The target was a DUF2507 domain-containing protein from Lacticaseibacillus.

Target sequence: MADAQYTNLINTEESTPYFGQMMLRDVMIPQLLGQNTSGIMYFAGRDLAVKLPVGDERIPELFAALGLGTLQIGKIKTKLRNYTLSGTPVTTRIKNFKDADFQFEAGLLAQLIQQVLGMTTEAASKVDRHAGTVDFIVSIDPSEEQTIISATRRDRG

Starting minibinder sequence: NEALDKLEELEDELKEAYKEFVEAAKKKGISKRGYRSLKDFFELIFSFIEDLQERFKKDDDDDEFIKAYQELLVNIVKTLIEIARDLIKSIINN

The two are predicted to dock like this:
């Protein structure tokens, strides 16, 4: 017979997409991956971008479609871009998990931008717990060109 | 210990994937930053395998729940190796 506390938890509105998302993202994945979770999730995010490429102007649509939150485009410079992620998916994770990070989103964003620009791109994330948002700092190296799968591939050999 | 044997096989596969990465980087070129990023990912996967090897040595080999859980973790390693191969294509040959 199930514990009454467990039954009450199951019967809350927490059986919504956010409950399932949090259980997978913030409970189960860290239990499986341990101390390597943050680093691995960054590269898992980059891999998703390989599978779901979109152009610059559609990146916020992809974030919304994936249920990651509302992505706002900030300053865009040659070597630096700023983005801010907000909304209920973000605040729910921040409120309920002290150690919640957004490395999956950072990796996704970095790889999408790298694929558009053809330049080596990495991203860092910073949680603003007061605002309930996440800032992404995207670093782009214009002196390094990424090879793009196309007829224009360069041969170095 | 079947799970440990599988991990050893996957560690060998990871070593071969790393050799393929290094050879592809030499042949087709890669930015210094892109090379370091993928190298870091390989190091993370190796670290994860080492963690699992230590954990599996302490586990009760006769417990069927433990065996199933170990198999899940082995399959996660397999998936990480596949992700590494995908990212190589994205950075080197795209």
């Amino acid at each position: 017979m199930a514990d009454a506390q467990y039954t009450n938890l199951i019967n809350t509105e927490e059986s919504t997409p956010y409950f399932g998302q949090m259980m997978l993202r913030d409970v189960m994945i860290p239990q499986l991956l341990g101390q390597n979770t943050s680093g691995i999730m960054y590269f898992a995010g980059r891999d998703l971008a390989v599978k779901l490429p979109v152009g610059d102007e559609r990146i916020p649509e992809l974030f919304a479609a994936l249920g990651l939150g509302t992505l706002q485009i900030g300053k865009i410079k040659t070597k630096l871009r700023n983005y801010t992620l907000s909304g209920t998916p973000v605040t729910t994770r921040i409120k309920n998990f002290k150690d919640a990070d957004f490395q999956f989103e950072a990796g996704l964003l970095a790889q999408l931008i790298q694929q558009v620009l053809g330049m080596t791109t990495e991203a860092a994330s910073k949680v603003d717990r007061h605002a309930g948002t996440v800032d992404f700092i995207v670093s782009i190296d214009p002196s390094e060109e990424q090879t793009i799968i196309s007829a224009t591939r360069r041969d170095r050999g | 210990n079947e799970a440990l044997d599988k991990l050893e096989e996957l560690e060998d596969e990871l070593k071969e994937a790393y050799k393929e990465f290094v050879e592809a980087a030499k042949k087709k070129g890669i930015s210094k930053r892109g090379y370091r990023s993928l190298k870091d990912f390989f190091e993370l996967i190796f670290s994860f395998i080492e963690d699992l090897q230590e954990r599996f040595k302490k586990d009760d080999d006769d417990d069927e729940f433990i065996k199933a859980y170990q198999e899940l973790l082995v399959n996660i390693v397999k998936t990480l190796i596949e992700i590494a191969r995908d990212l190589i294509k994205s950075i080197i040959n795209n």

All structures and binding changes described here were predicted by computation, and none was measured.

Trial 1 made L87A/N93R in the binder's third helix. Leu87 had rested against target Phe43 and Arg46, while Asn93 had no consistent partner. Predicted binding by the variant trailed far behind that of the starting design, which remained the running best. The variant could not be placed reliably on the target. Shrinking leucine to alanine plausibly removed nonpolar packing, though the two replacements were not separated.

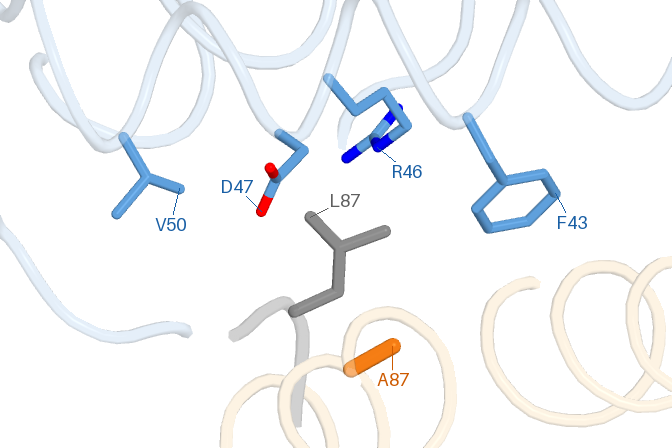
L87A beside target Phe43, Arg46, Asp47 and Val50, with the old side chain gray, the new one orange and target residues blue. Dashes in these pictures mark polar contacts in a single prediction; the text counts only contacts that most of the models share.

Trial 2 made S31R/I76F. Binder Ser31, in a loop, had hydrogen-bonded to target Thr120 and touched Glu144; Ile76, in the third helix, had met target Leu32. The pair seemed to leave predicted affinity lower and was dropped. The binding arrangement became uncertain. Either larger side chain might have crowded the interface.

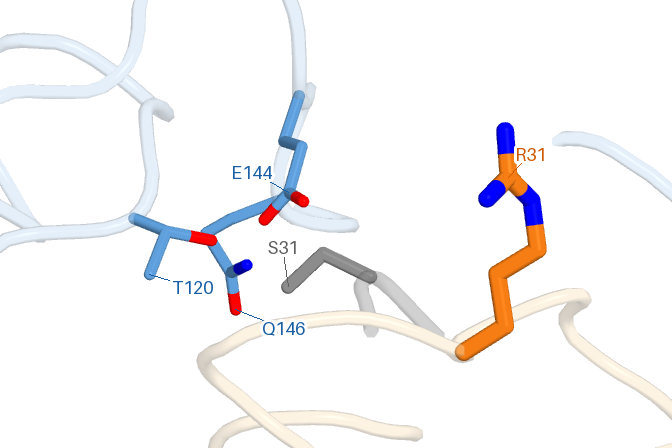
S31R near target Thr120, Glu144 and Gln146, with the variant laid onto the earlier design's pose.

Trial 3 made S37E in the binder's second helix, where serine had hydrogen-bonded to target Glu122. Once S37E was in the sequence, computed affinity was lower, so it was not kept. No dependable complex emerged, but repulsion between the new carboxylate and target Glu122 was a likely cause.

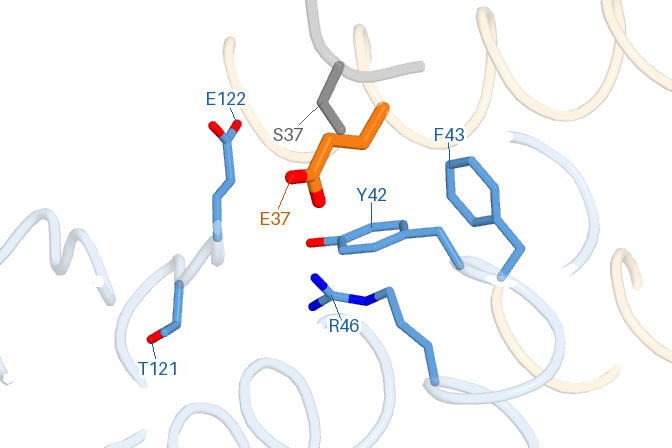
S37E with target Tyr42, Phe43, Arg46, Thr121 and Glu122.

Trial 4 made L44Q/I83L. Leu44, in the binder's second helix, had lain against target Gly39, and Ile83, in the third, against target Asp47. The pair was predicted to weaken binding greatly and was discarded. With no trustworthy structure, the loss could not be assigned to either the added polarity at 44 or the altered branching at 83.

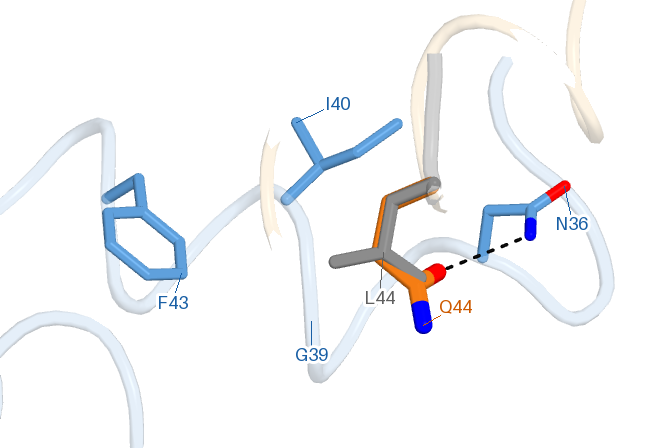
L44Q with target Asn36, Gly39, Ile40 and Phe43.

Trial 5 made S37I, again replacing the serine that bonded to target Glu122. The modelled outcome was a more stable complex, and this became the running best. Ile37 packed against target Phe43 and Glu122. Binder Arg33 gained a salt bridge to target Glu122 and packing with Asp141, and binder Leu44 reached target Ile40, while binder Asp51 lost its hydrogen bonds to target Gln35 and Asn36. Isoleucine probably offered the aromatic ring a nonpolar surface that serine and glutamate lacked.

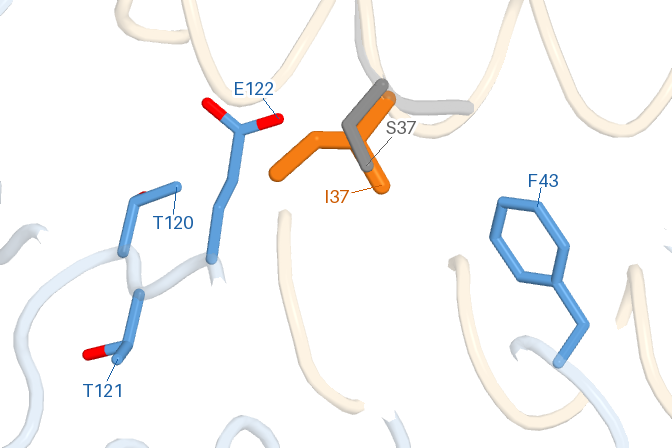
S37I near target Phe43 and Glu122, with the old binder laid onto the new pose.

Trial 6 made S90N in the binder's third helix, where serine had hydrogen-bonded to target Gln111. By prediction, it probably made no difference to binding, and Ser90 stayed. Asn90 bonded to target Gln111, Gln114 and Gln115; binder Asp51 regained target Asn36, and binder Arg33 lost packing against target Glu122. The extra hydrogen bonds may only have repaid the cost of taking polar groups out of water.

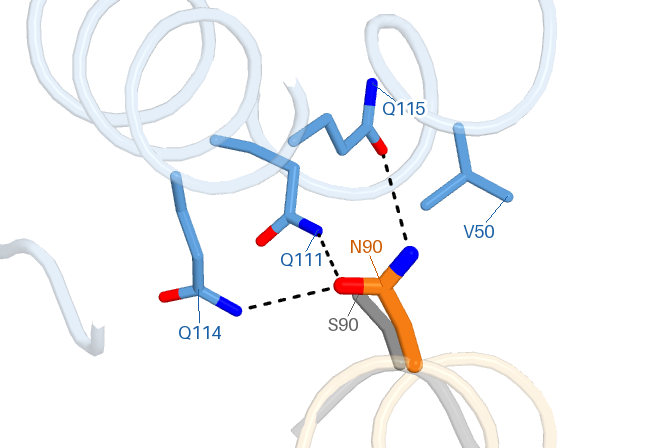
S90N with target Val50, Gln111, Gln114 and Gln115.

Trial 7 made D40R in the binder's second helix, where aspartate had no lasting target contact. Predicted binding surpassed that of the running best, and D40R was carried forward with S37I. Arg40 also lacked a steady partner in this structure, while binder Leu44 traded target Ile40 for Phe43. The contacts did not explain the gain, although a positive charge might have suited the acidic target at longer range.

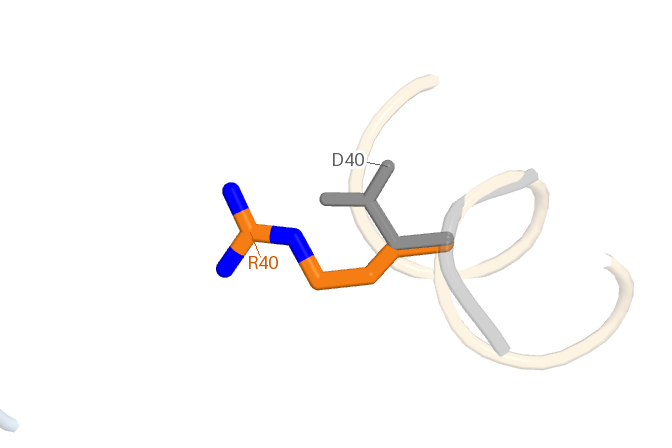
D40R, with no target residue close enough to be drawn.

Trial 8 made R55Y in the binder's second helix. Arg55 had hydrogen-bonded to the backbone of target Gln31 and Leu32. The replacement appeared to leave computed affinity lower, and arginine was retained. Tyr55 found no regular partner, probably because its rigid ring could not bring a hydrogen-bond donor to the backbone as the flexible arginine had.

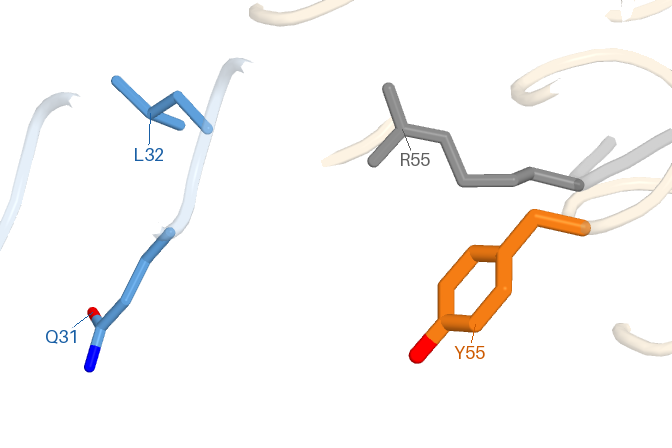
R55Y with target Gln31 and Leu32.

Trial 9 made R33E/I76F. Arg33, in the binder's second helix, had touched target Thr120 and Glu122 and hydrogen-bonded to Ser139; binder Ile76 had contacted target Leu32. With both in the sequence, predicted affinity was much lower, and neither was kept. Glu33 touched target Thr120 and Asp141, putting its negative charge near both Glu122 and Asp141. Phe76 met target Leu33 and Ile40. Charge repulsion was a likely contributor, but I76F could have shared the blame.

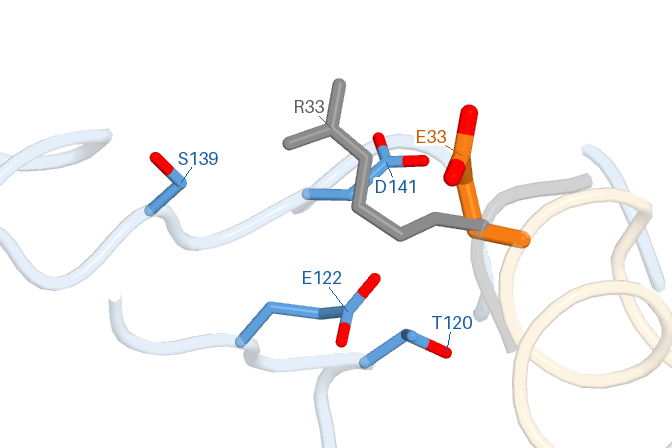
R33E with target Thr120, Glu122, Ser139 and Asp141.

Trial 10 made Y69F in the binder's third helix, removing the hydroxyl from a ring that leaned on target Leu32. It was predicted to weaken binding and was set aside. Phe69 still touched target Leu32, so the contacts left the apparent value of the hydroxyl unexplained.

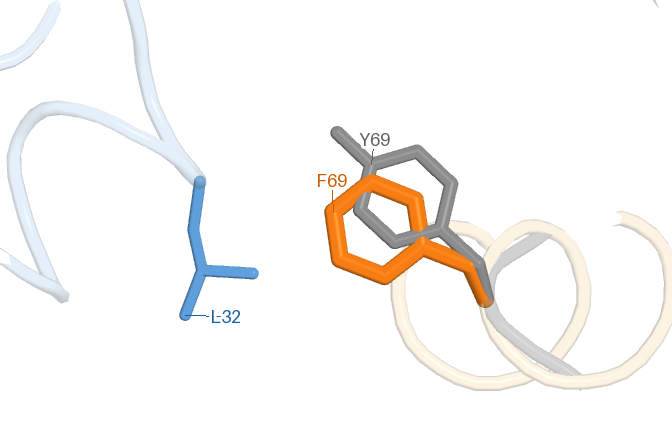
Y69F near target Leu32, with the old binder laid onto the new pose.

Trial 11 made R33F alone, replacing the arginine that contacted target Thr120, Glu122 and Ser139. The computed outcome was a less stable complex, so Arg33 stayed. Phe33 lay across target Thr120, Thr121, Glu122, Ser139 and Asp141, and the binder shifted. Its Ser31 switched hydrogen bonds from target Thr120 to Asp141, its Ser90 gained one to target Gln114, and its Leu87 left target Arg46. Broad packing apparently could not substitute for a positive hydrogen-bond donor in this acidic patch.

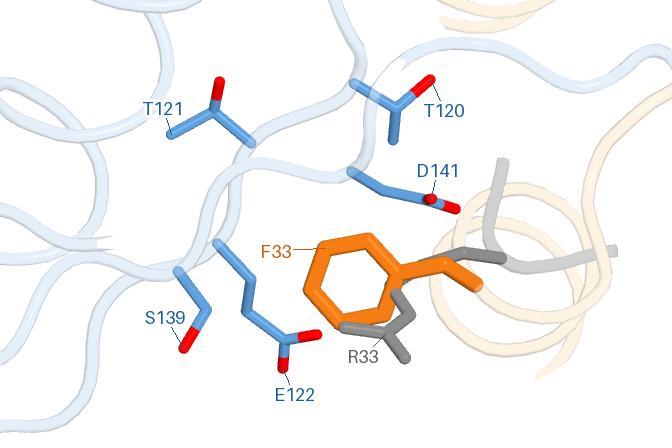
R33F with target Thr120, Thr121, Glu122, Ser139 and Asp141.

Trial 12 made I30T/F46L. Binder Ile30, in a loop, had only grazed target Ile148, and Phe46, in the second helix, had no persistent target contact. The pair probably made no difference to modelled binding and was not adopted. Neither new residue held a target contact, suggesting that these positions contributed little to the interface.

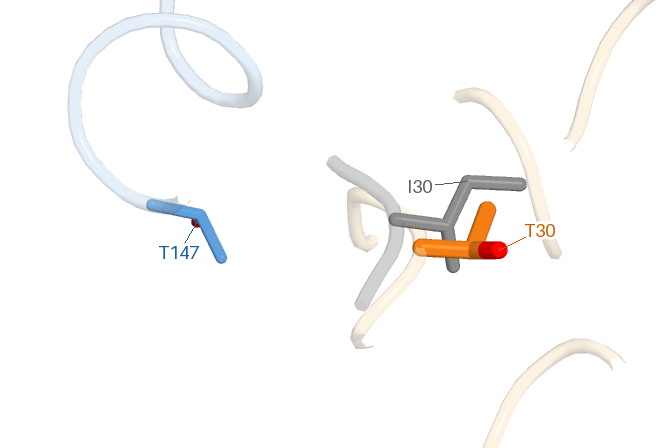
I30T with target Thr147.

Trial 13 made K28Q/F41L. Lys28, in the binder's first helix, had no steady target partner, while Phe41, in the second, had packed against target Phe43. Predicted binding resembled that of the running best, which was retained. Gln28 stayed unengaged, Leu41 still met target Phe43, and binder Ile76 added target Leu33. A nonpolar side chain without a ring seemed sufficient at 41.

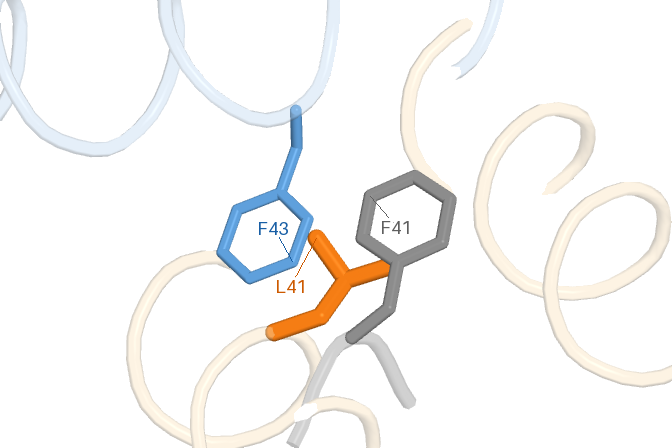
F41L with target Phe43.

Trial 14 made K26P in the binder's first helix, where lysine had no sustained target contact. It seemed to leave predicted affinity where it was and was not carried forward. Pro26 likewise stayed off the interface, which probably explained the result, although proline can disrupt a helix.

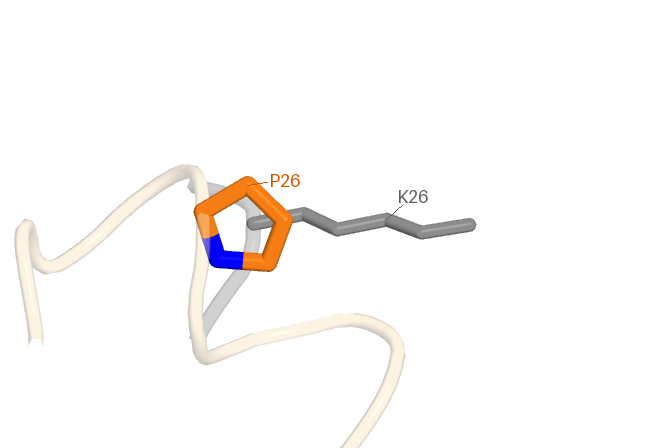
K26P, with the old binder laid onto the new pose and no target residue near enough to be drawn.

Trial 15 made E43Q in the binder's second helix, at a glutamate with no regular target partner. Once it was in place, computed affinity was essentially unchanged, and the running best stood. Gln43 found no partner either, so this charge probably mattered little.

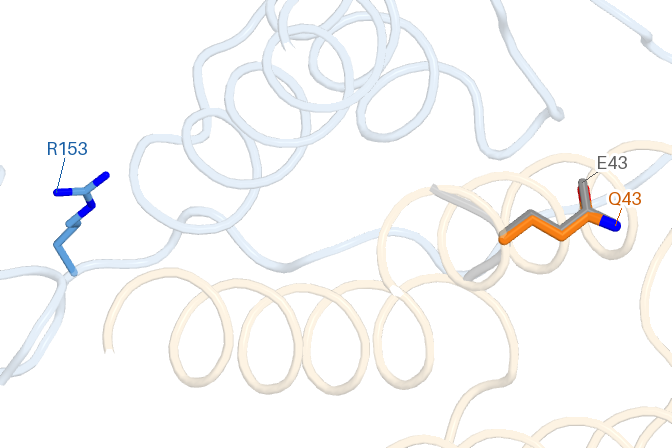
Binder E43Q with target Arg153.

Trial 16 made I83Q, replacing the third-helix isoleucine that rested on target Asp47. It was predicted to weaken binding and was dropped. Gln83 kept that contact, and binder Arg33 gained a hydrogen bond to the backbone of target Ser139. No lost contact accounted for the result; perhaps a polar amide was costlier to bury here than isoleucine.

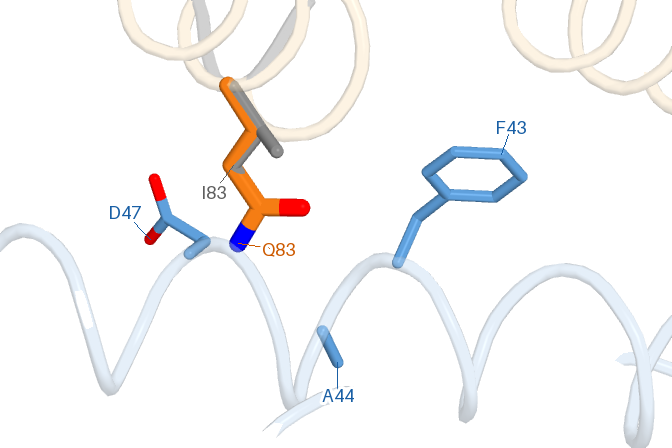
I83Q with target Phe43, Ala44 and Asp47.

Trial 17 made L44E/D86R. Binder Leu44 had touched target Gly39 and Phe43, while Asp86, in the third helix, had sat near the similarly charged target Asp47. The predicted outcome was a more stable complex, and both replacements entered the running best. Glu44 hydrogen-bonded to target Asn36 and still touched Gly39, and binder Phe48 gained packing against target Asn36. Arg86 formed a salt bridge with target Asp47, though it lay near the target's positive Lys51. Turning repulsion into attraction plausibly helped, but neither replacement was tested alone.

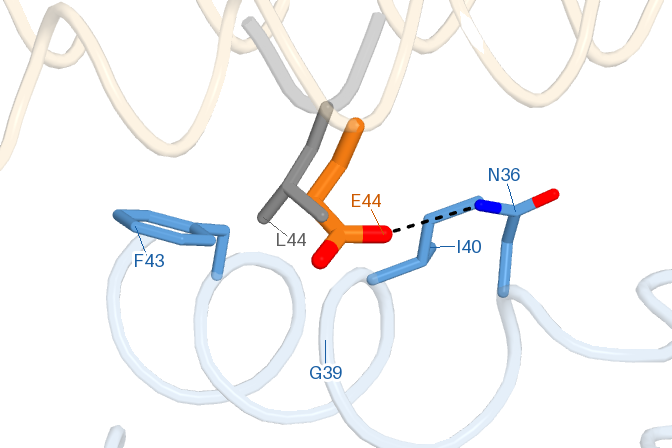
L44E with target Asn36, Gly39, Ile40 and Phe43.

Trial 18 made E44H, replacing the glutamate that contacted target Asn36 and Gly39. It probably made no difference to predicted binding, and Glu44 stayed. His44 lay against target Gly39 and Phe43. Binder Asp51 gained hydrogen bonds to target Gln35 and Asn36, while binder Arg55 lost its bond to the backbone of target Leu32. These exchanges may have balanced, suggesting that glutamate was not essential at 44.

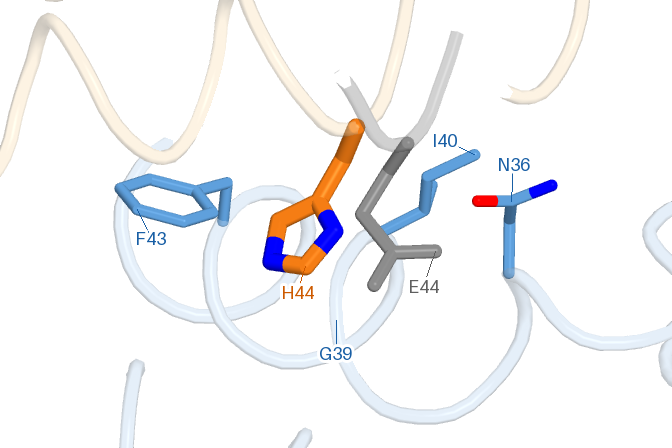
E44H with target Asn36, Gly39, Ile40 and Phe43.

The overall best was the trial 17 design, carrying S37I/D40R/L44E/D86R. It was predicted to bind far better than the start, with a confidently modelled interface in which binder Arg33 and Arg40 both formed salt bridges to target Glu122.

Final sequence: NEALDKLEELEDELKEAYKEFVEAAKKKGISKRGYRILKRFFEEIFSFIEDLQERFKKDDDDDEFIKAYQELLVNIVKTLIEIARRLIKSIINN

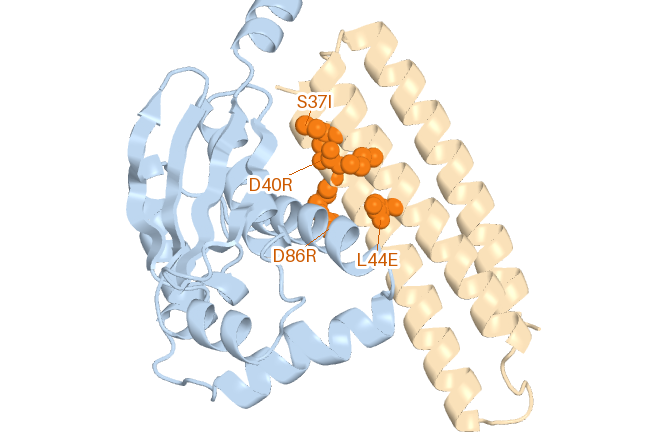
The whole final complex, with the target pale blue, the binder pale orange and side chains that differ from the start as orange spheres.

The predictions favored a nonpolar center bordered by positive charges facing the target's acidic residues. Binder Ile37, Phe41 and Leu87 covered target Phe43, with leucine also tolerated at 41. Binder Phe48, Tyr69, Leu73, Ile76 and Leu80 covered the target's Leu32, Leu33 and Ile40. Arginine was favored at binder positions 33 and 40 near target Glu122, at 55 for reaching the target backbone and, as part of a pair, at 86 opposite target Asp47. Binder position 44 accepted glutamate or histidine, and 90 serine or asparagine.

The predictions disfavored glutamate at binder position 37, phenylalanine at 33 or 69, tyrosine at 55 and glutamine at 83. An acid at 33, alanine at 87 and phenylalanine at 76 were suspect, but were seen only in pairs, as were the replacements in L44Q/I83L. Matching charge and nonpolar surface appeared to matter more than simply adding contacts.